# Designing a nanobody against the Rho-GAP domain of T-cell activation Rho GTPase-activating protein

The target is the Rho-GAP domain of human T-cell activation Rho GTPase-activating protein.

Target sequence: QPLSIICGDSDTLPRPIQDILTILCLKGPSTEGIFRRAANEKARKELKEELNSGDAVDLERLPVHLLAVVFKDFLRSIPRKLLSSDLFEEWMGALEMQDEEDRIEALKQVADKLPRPNLLLLKHLVYVLHLISKNSEVNRMDSSNLAICIGPNMLTLENDQSLSFEAQKDLNNKVKTLVEFLIDNCFEIF

Starting nanobody, numbered sequentially along the chain: QWQLVESGGGLVQAGGSLRLSCTASGFDFSDYVMGWYRQTAGNEREWVAAIFSNGNTLYADSVKGRFTISRDNAKNTVYLQMNSLKPEDTAVYYCAAFPRLGSSSGGLLSYWGQGTPVTVSS

Predicted complex (target, then binder):
């Protein structure tokens, strides 16, 4: 379901998503391999079922890696993805600007074209990722590593299945570069 | 013009207690997750405890059962009751305010106080 349908007229994300983001903000910077490490598959499936049914879940007692994996599942489920496949060429065009200040301004303009709930989630997600990247000596996840692990869940092309291996690799590298830049420059962009 | 002002630090004997306070202004306190961090010389800042806007609390393992975080939204104040203090609790304690993520009502910025020193003598 699109975020606009999930959020309705509210300018807030679903409560479980808010709670997961906030716990990741608090615990993620001190967690080694956050967003890279896997979680127990049974626990992953059970948590998703509980959240989808609307059951109250004591999220703060769960392993932080489980929360990160379920959050990536949520991102993957967003139609056209968080960054919107409709805006793919605009994202890439902004990223190609040679002057960094121009690149930042162009990226701001693309971000402002996102549906409001997408922009809300994006700015808060990259803020969390930024905080994690600034503690990479402890958690081993710099902005490049985070972009590799989470980028595929944030942006795709509608017809990427028809791409050659080399074109798919180039696409993946471009998405990684975009996400890395958003993490590193989130205060200037958002 | 936000502000976080910590107080209540000082010198205490091992086994003793201290209560830290942090008073906030310049932002909507009730929308923020409040937390306490601590830092010893030469080390990274360590998370200690957090309290969500709905009252839910989280604690680092090293302080569970000894420390209690609470908040009074009417006074824009968060507290850390520290009992059964140990010499290894010696640190500068920082109050932090984190925006309620996923809500449009908060900004992206986290706010940090200047810190209040706590020394636990053996």
């Amino acid at each position: 379901q699109p975020l606009s349908i999930i959020c309705g007229d509210s300018d807030t994300l679903p409560r479980p998503i808010q709670d997961i983001l906030t716990i990741l903000c608090l615990k993620g910077p001190s967690t080694e391999g956050i967003f890279r490490r896997a979680a127990n598959e049974k626990a992953r499936k059970e948590l998703k079922e509980e959240l989808n049914s609307g059951d109250a879940v004591d999220l703060e007692r769960l392993p932080v890696h489980l929360l990160a994996v379920v959050f990536k599942d949520f991102l993957r489920s967003i139609p056209r993805k968080l960054l919107s496949s409709d805006l793919f060429e605009e994202w890439m065009g902004a990223l190609e600007m040679q002057d960094e200040e121009d690149r930042i301004e162009a990226l701001k303009q693309v971000a402002d074209k996102l549906p409001r709930p997408n922009l809300l989630l994006l700015k808060h997600l990259v803020y969390v990722l930024h905080l994690i990247s600034k503690n990479s000596e402890v958690n081993r996840m710099d902005s490049s590593n985070l972009a590799i692990c989470i980028g595929p869940n944030m942006l795709t092309l509608e017809n990427d299945q028809s791409l050659s291996f080399e074109a798919q690799k180039d696409l993946n590298n471009k998405v990684k570069t975009l996400v890395e830049f958003l993490i590193d420059n989130c205060f200037e962009i958002f | 013009q936000w502000q976080l002002v910590e107080s209540g630090g000082g010198l205490v004997q091992a086994g003793g207690s201290l209560r830290l306070s942090c008073t906030a202004s310049g932002f909507d306190f009730s929308d923020y997750v409040m937390g306490w961090y601590r830092q010893t010389a030469g080390n990274e800042r360590e998370w200690v405890a957090a309290i969500f806007s709905n009252g839910n609390t989280l604690y680092a393992d090293s302080v569970k059962g000894r420390f209690t975080i609470s908040r009074d939204n009417a006074k824009n104040t968060v507290y850390l009751q520290m009992n059964s203090l140990k010499p290894e609790d010696t640190a500068v304690y920082y109050c932090a305010a984190f925006p309620r993520l996923g809500s449009s009502s908060g900004g992206l910025l986290s706010y940090w106080g200047q810190g209040t020193p706590v020394t636990v003598s053996s």

Every structure and binding effect here is a computed prediction, not a measurement.

## Round 1: Leu101→His

Does Leu101→His impair the nanobody's binding to the target? Yes, predicted binding is impaired.

In the starting design, Leu101 of the binder's CDR3 loop nestles against target Leu21, Cys25, His124 and Tyr127. With histidine there, no reliable bound pose emerges. A polar ring probably suits this largely hydrophobic patch less well than leucine does. The starting design remains the parent, the best design so far and the basis for the next change.

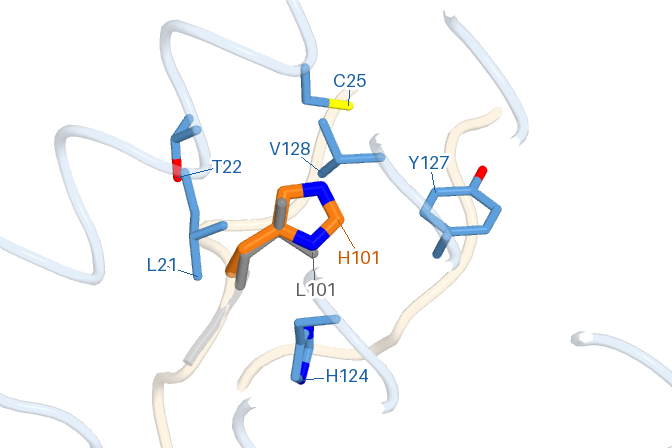
Leu101→His, with the old side chain in gray, the new one in orange and target residues, including Leu21, Cys25, His124 and Tyr127, in blue. Only one of the repeated predictions is pictured each time, with dashes for its possible hydrogen bonds; a bond that most other predictions lack is treated as absent in the text.

## Round 2: Gly102→Ile

In which direction does Gly102→Ile push binding? Nowhere much; the prediction stays put.

The backbone of Gly102, in CDR3, hydrogen-bonds to target Leu13 and His124. Isoleucine instead bonds to the backbone of target Asp11 and rests against Asp11 and Thr12. The pose shifts, giving binder Asp31 a salt bridge to target Arg15 but costing packing on target Leu21 and Leu26. Gains and losses appear to cancel, and the parent stays.

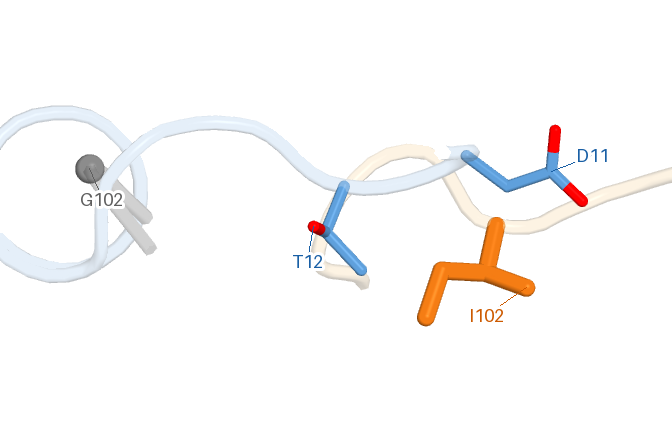
Gly102→Ile beside target Asp11 and Thr12, with the old binder laid onto the new pose.

## Round 3: Ser104→His

Which way does binding move with Ser104→His? In the prediction, it stays about flat.

Ser104, also in CDR3, touches target Asp11 and hydrogen-bonds to its backbone. Histidine gives that up for a backbone hydrogen bond to target His124, while binder Ser105 gains one to target Lys123. This stretch of the loop seems able to trade polar partners at little cost. The change is not kept.

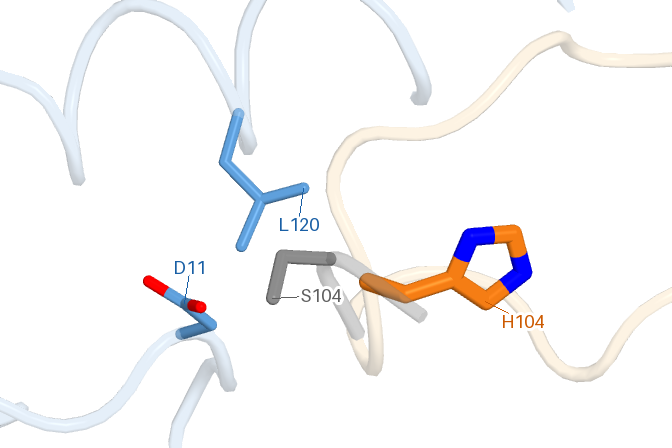
Ser104→His with target Asp11 and Leu120.

## Round 4: Leu58→Tyr + Leu101→Pro + Gly102→Asp

How should the Leu58→Tyr + Leu101→Pro + Gly102→Asp variant rank against the parent? Far below it in predicted binding.

In the parent, Leu58 of CDR2 lies against target Lys27 and Glu60, binder Leu101 covers the hydrophobic patch, and binder Gly102 supplies backbone hydrogen bonds. The variant has no dependable pose from which to read new contacts. With three interface positions altered together, we cannot blame any one, and the set is dropped.

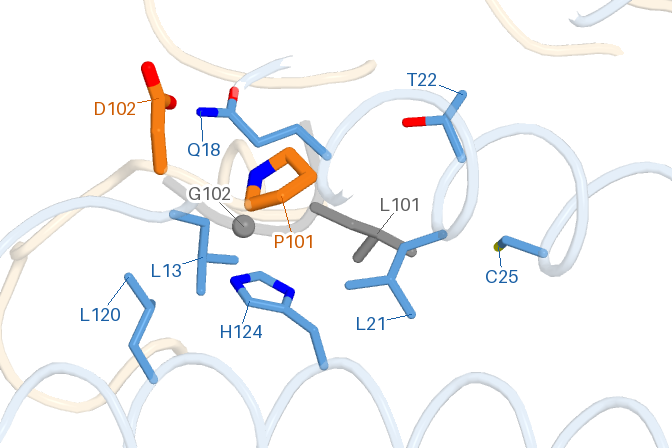
Leu101→Pro + Gly102→Asp among target residues including Leu13, Leu21, Cys25 and His124.

## Round 5: Asn56→Arg

Suppose we need a binder at least as good as the parent. Does Asn56→Arg clear that bar? Yes, and it is predicted to surpass it.

Asn56, in CDR2, hydrogen-bonds to target Glu60. Arginine, longer and positively charged, forms salt bridges with both Glu60 and Asp19 of the target, which apparently outweigh the like charge of nearby target Arg15. Binder Trp47 also picks up contact with target Leu26. This variant becomes the parent.

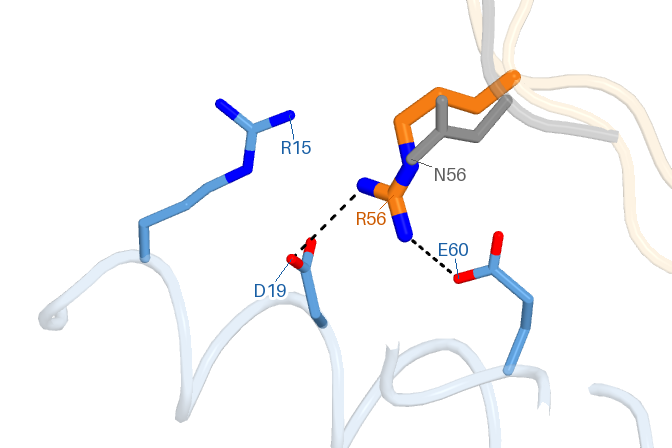
Asn56→Arg with target Arg15, Asp19 and Glu60.

## Round 6: Arg100→Tyr + Ser103→Ala + Leu108→Glu

Does Arg100→Tyr + Ser103→Ala + Leu108→Glu impair binding? Yes, modelled binding is severely impaired.

Of these CDR3 residues, Arg100 and Ser103 only graze the target in the parent, whereas Leu108 presses against target Lys123, His124 and Tyr127. The variant cannot be placed with confidence. Putting a charge where leucine was packed is a plausible cause, but that change is not tested alone. We keep the parent.

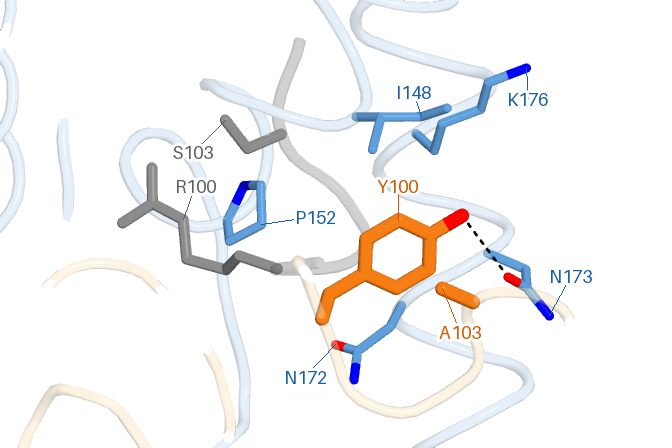
Arg100→Tyr + Ser103→Ala near target Ile148, Pro152, Asn172 and Lys176, with the old binder laid onto the new pose.

## Round 7: Phe98→His

In which direction does Phe98→His push binding? Neither way; computed binding is about the same.

Phe98, in CDR3, brushes target Cys25, Leu26, Tyr127 and Leu131, and histidine sits just as loosely by Leu26 and Tyr127. Elsewhere, binder Leu58 gains packing on target Ile23 and Lys27, without evident benefit. Either ring seems acceptable in so light a contact, and the parent is unchanged.

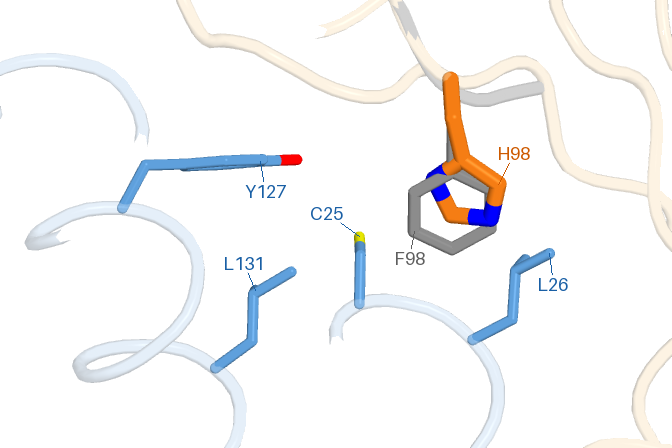
Phe98→His with target Cys25, Leu26, Tyr127 and Leu131.

## Round 8: Gly102→Asp

Which way does binding move with Gly102→Asp alone? Downward, according to the prediction.

Glycine's backbone hydrogen bonds to target Leu13 and His124 give way to simple contact with target Thr12. The pose shifts, and although binder Asp31 pairs with target Arg15, binder Arg56 loses both salt bridges. Isoleucine was tolerated here on the earlier parent, so bulk alone is an unlikely explanation; a negative charge near target Asp11 may be the trouble. The change is discarded.

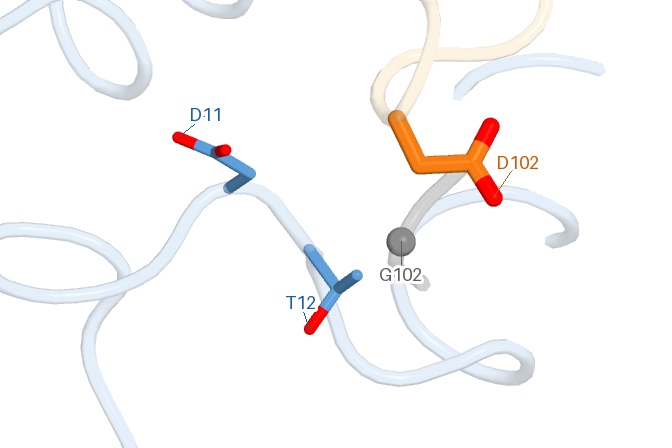
Gly102→Asp beside target Asp11 and Thr12, with the old binder laid onto the new pose.

## Round 9: Phe98→His + Leu101→Pro + Ser110→Gly

Where does the Phe98→His + Leu101→Pro + Ser110→Gly variant rank against the parent? Above it in predicted binding.

Where phenylalanine made only glancing contact, binder His98 now packs against target Cys25 and Tyr127 and hydrogen-bonds to that tyrosine. Binder Pro101 keeps leucine's contact with target Leu21 but exchanges Cys25, His124 and Tyr127 for Gln18 and Thr22. Binder position 110 skims target Tyr127 both before and after.

The rest of CDR3 adjusts too. Gly102 loses its backbone bonds, Pro99 settles on target Tyr127, and Leu108 leaves target His124 and reaches Cys186 and Phe190. Histidine alone was neutral, so the gain needs at least one of its companions; perhaps proline reshapes the loop and leaves room for His98. All three changes pass into the new parent.

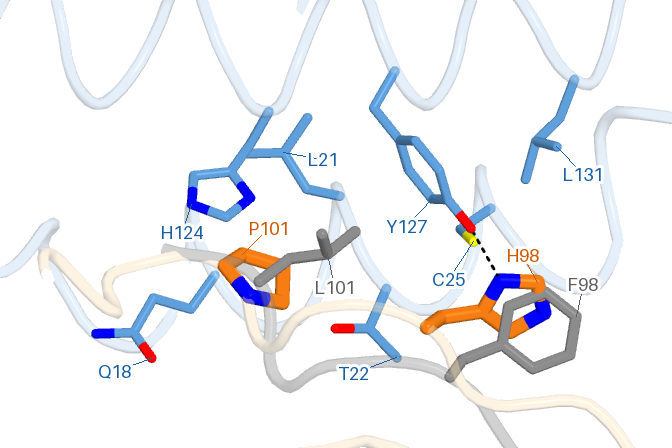
Leu101→Pro + Phe98→His among target residues including Gln18, Leu21, Thr22, Cys25 and Tyr127.

## Round 10: Phe52→Asn + Ser103→Asn + Gly110→Arg

We want at least to match this parent. Does Phe52→Asn + Ser103→Asn + Gly110→Arg manage it? No, its predicted binding falls short.

In CDR2, Phe52 lies on target Thr22, which the smaller asparagine hardly reaches. In CDR3, position 103 loses a backbone hydrogen bond to target His124. Binder Arg110 gains packing on target Tyr127 and Leu131, but binder His98 loses its own on Tyr127. Any of these could contribute, and none of the changes is kept.

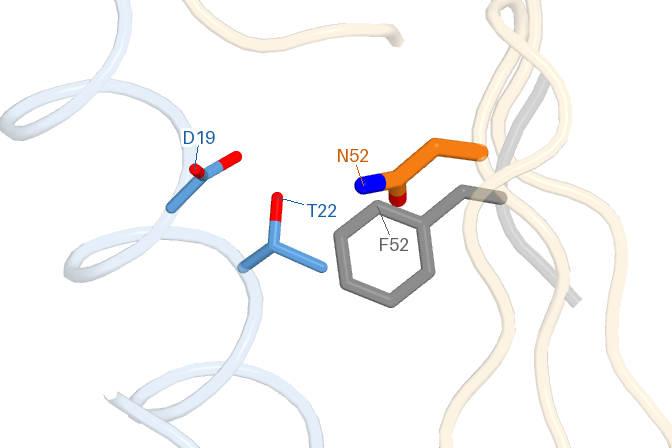
Phe52→Asn with target Asp19 and Thr22.

## Round 11: Ser105→Thr

Does Ser105→Thr impair binding? Yes, binding is predicted to weaken.

Neither residue makes steady contact with the target from this CDR3 position, so direct contacts do not explain the result. Elsewhere, alongside some new contacts, binder Arg56 loses its salt bridge to target Asp19 and binder Arg100 comes near the like charge of target Arg15. Branched threonine may act indirectly, through the loop's shape. Serine stays.

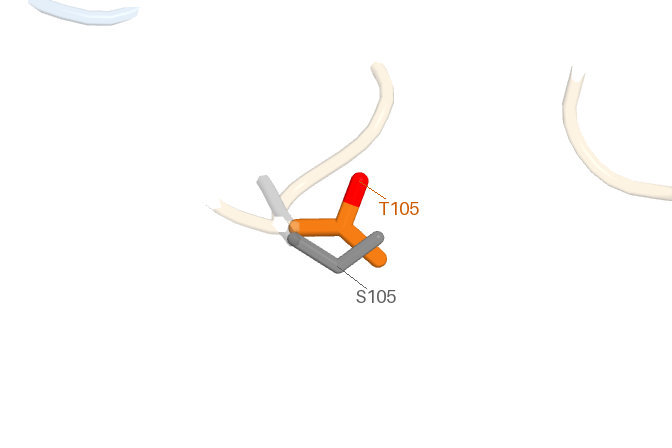
Ser105→Thr, with no target residue close enough to be drawn.

## Round 12: Phe52→Tyr

In which direction does Phe52→Tyr push binding? Steeply downward in the prediction.

Both rings rest on target Thr22. Binder Glu44 and Leu108 lose their respective contacts with target Val138 and Phe190, but other contacts form, and the exchange hardly accounts for so large a drop. One possibility is that the added hydroxyl is poorly accommodated near target Asp19 and Thr22. The parent keeps phenylalanine.

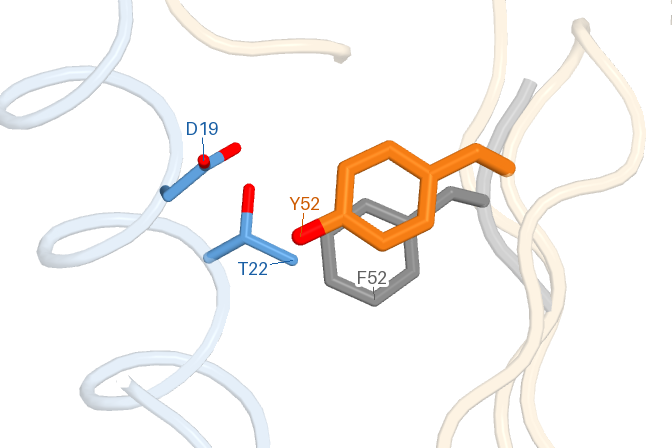
Phe52→Tyr with target Asp19 and Thr22.

## Round 13: Ser104→Arg

Which way does binding move with Ser104→Arg? Slightly downward, as modelled.

In this parent, Ser104 only brushes target Leu120. Arginine reaches target Ser10, lying against it and bonding to its backbone. Meanwhile binder Leu108 loses target Phe190, and binder Arg100 again approaches target Arg15. The new contacts, including a salt bridge from binder Arg56 to target Asp58, seem not quite to repay those costs. The parent stands.

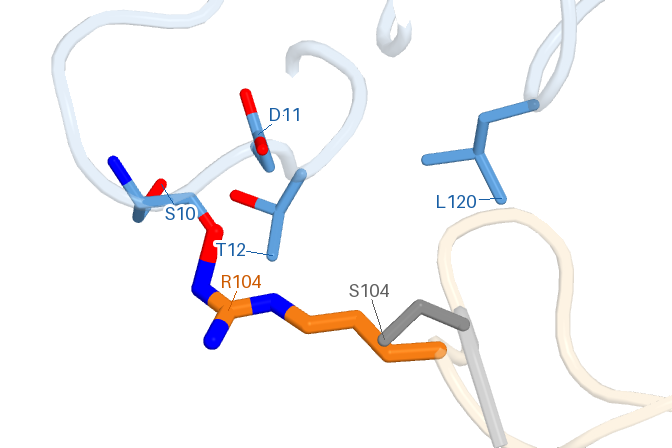
Ser104→Arg with target Ser10, Asp11, Thr12 and Leu120.

## Round 14: Arg100→Glu

How should Arg100→Glu be ranked against the parent? Its predicted binding places it above.

Arg100, in CDR3, grazes target Gln18 and His124, and glutamate just as lightly touches target Arg15 and His124. No salt bridge appears, so close contacts do not explain the gain. A reasonable inference is that reversing the charge turns repulsion from target Arg15 into attraction at a distance. The change is carried forward.

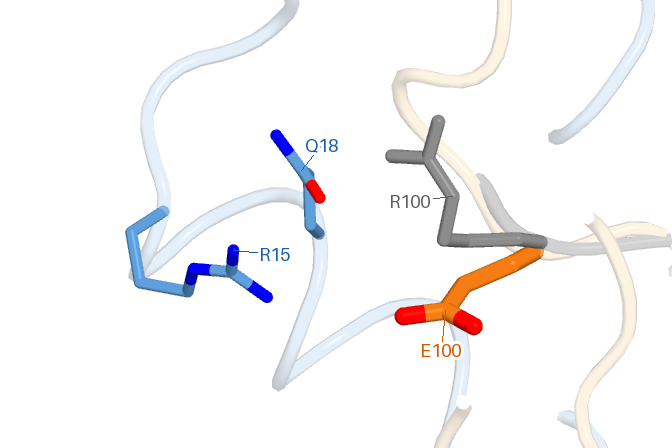
Arg100→Glu with target Arg15 and Gln18.

## Round 15: His98→Ser + Pro101→Gln + Leu108→Ser

We need a binder no weaker than the parent. Does His98→Ser + Pro101→Gln + Leu108→Ser clear that bar? No, it is predicted to fall far short.

These residues supply much of the packing by the parent's CDR3: His98 on target Cys25 and Tyr127, Pro101 on target Gln18, Leu21 and His124, and Leu108 on target Lys123, Tyr127, Cys186 and Phe190. With small or flexible polar replacements, no convincing pose remains. Lost packing is the likely cause, though we cannot apportion it. The parent is retained.

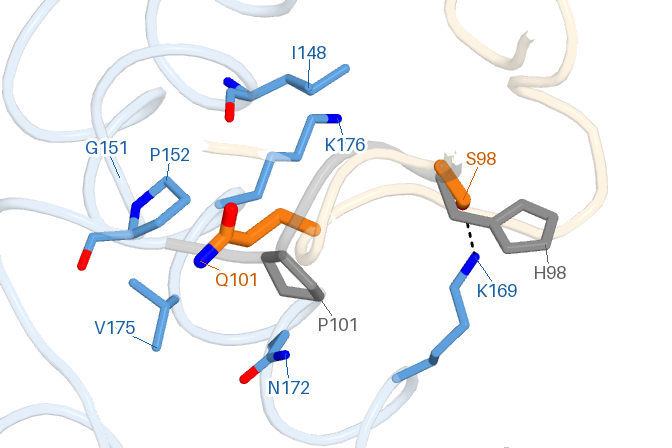
Pro101→Gln + His98→Ser near target Ile148, Pro152, Asn172 and Lys176, with the old binder laid onto the new pose.

## The resulting design and what the target asks of a binder

The best design is the one from round 14. It carries Asn56→Arg + Phe98→His + Arg100→Glu + Leu101→Pro + Ser110→Gly, has a confidently modelled interface, and is predicted to bind far better than the starting nanobody.

Final sequence: QWQLVESGGGLVQAGGSLRLSCTASGFDFSDYVMGWYRQTAGNEREWVAAIFSNGRTLYADSVKGRFTISRDNAKNTVYLQMNSLKPEDTAVYYCAAHPEPGSSSGGLLGYWGQGTPVTVSS

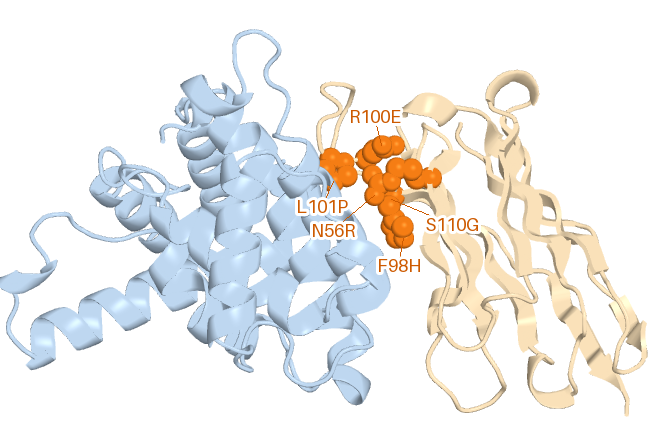
The whole final complex, with the target in pale blue, the binder in pale orange and the side chains that differ from the start as orange spheres.

What, then, do the predictions favor? First, they favor close packing by CDR3 on the target helices that bear Leu21, Cys25 and Tyr127. Binder His98 offers a ring that can also hydrogen-bond, Pro99 and Pro101 offer compact nonpolar surfaces, and hydrophobic Leu108 extends to target Cys186 and Phe190. The benefit of His98, Pro101 and Gly110 is seen only as a set, so they are best kept together.

Second, they favor matched charges: a long positive side chain at binder position 56 for target Asp19, and a negative one at binder position 100 near target Arg15.

Third, they favor keeping phenylalanine at binder position 52, which joins Val33 on target Thr22. Binder Trp47 and Ala50 cover target Leu26, binder Leu58 meets target Glu60, and binder Glu44 meets target Val138, though none of these supporting positions is tested on its own.

The predictions argue against histidine in place of nonpolar binder residue 101, aspartate at 102, tyrosine at 52, threonine at 105 and, mildly, arginine at 104. They also strongly disfavor replacing the CDR3 packing residues together with small or flexible polar ones.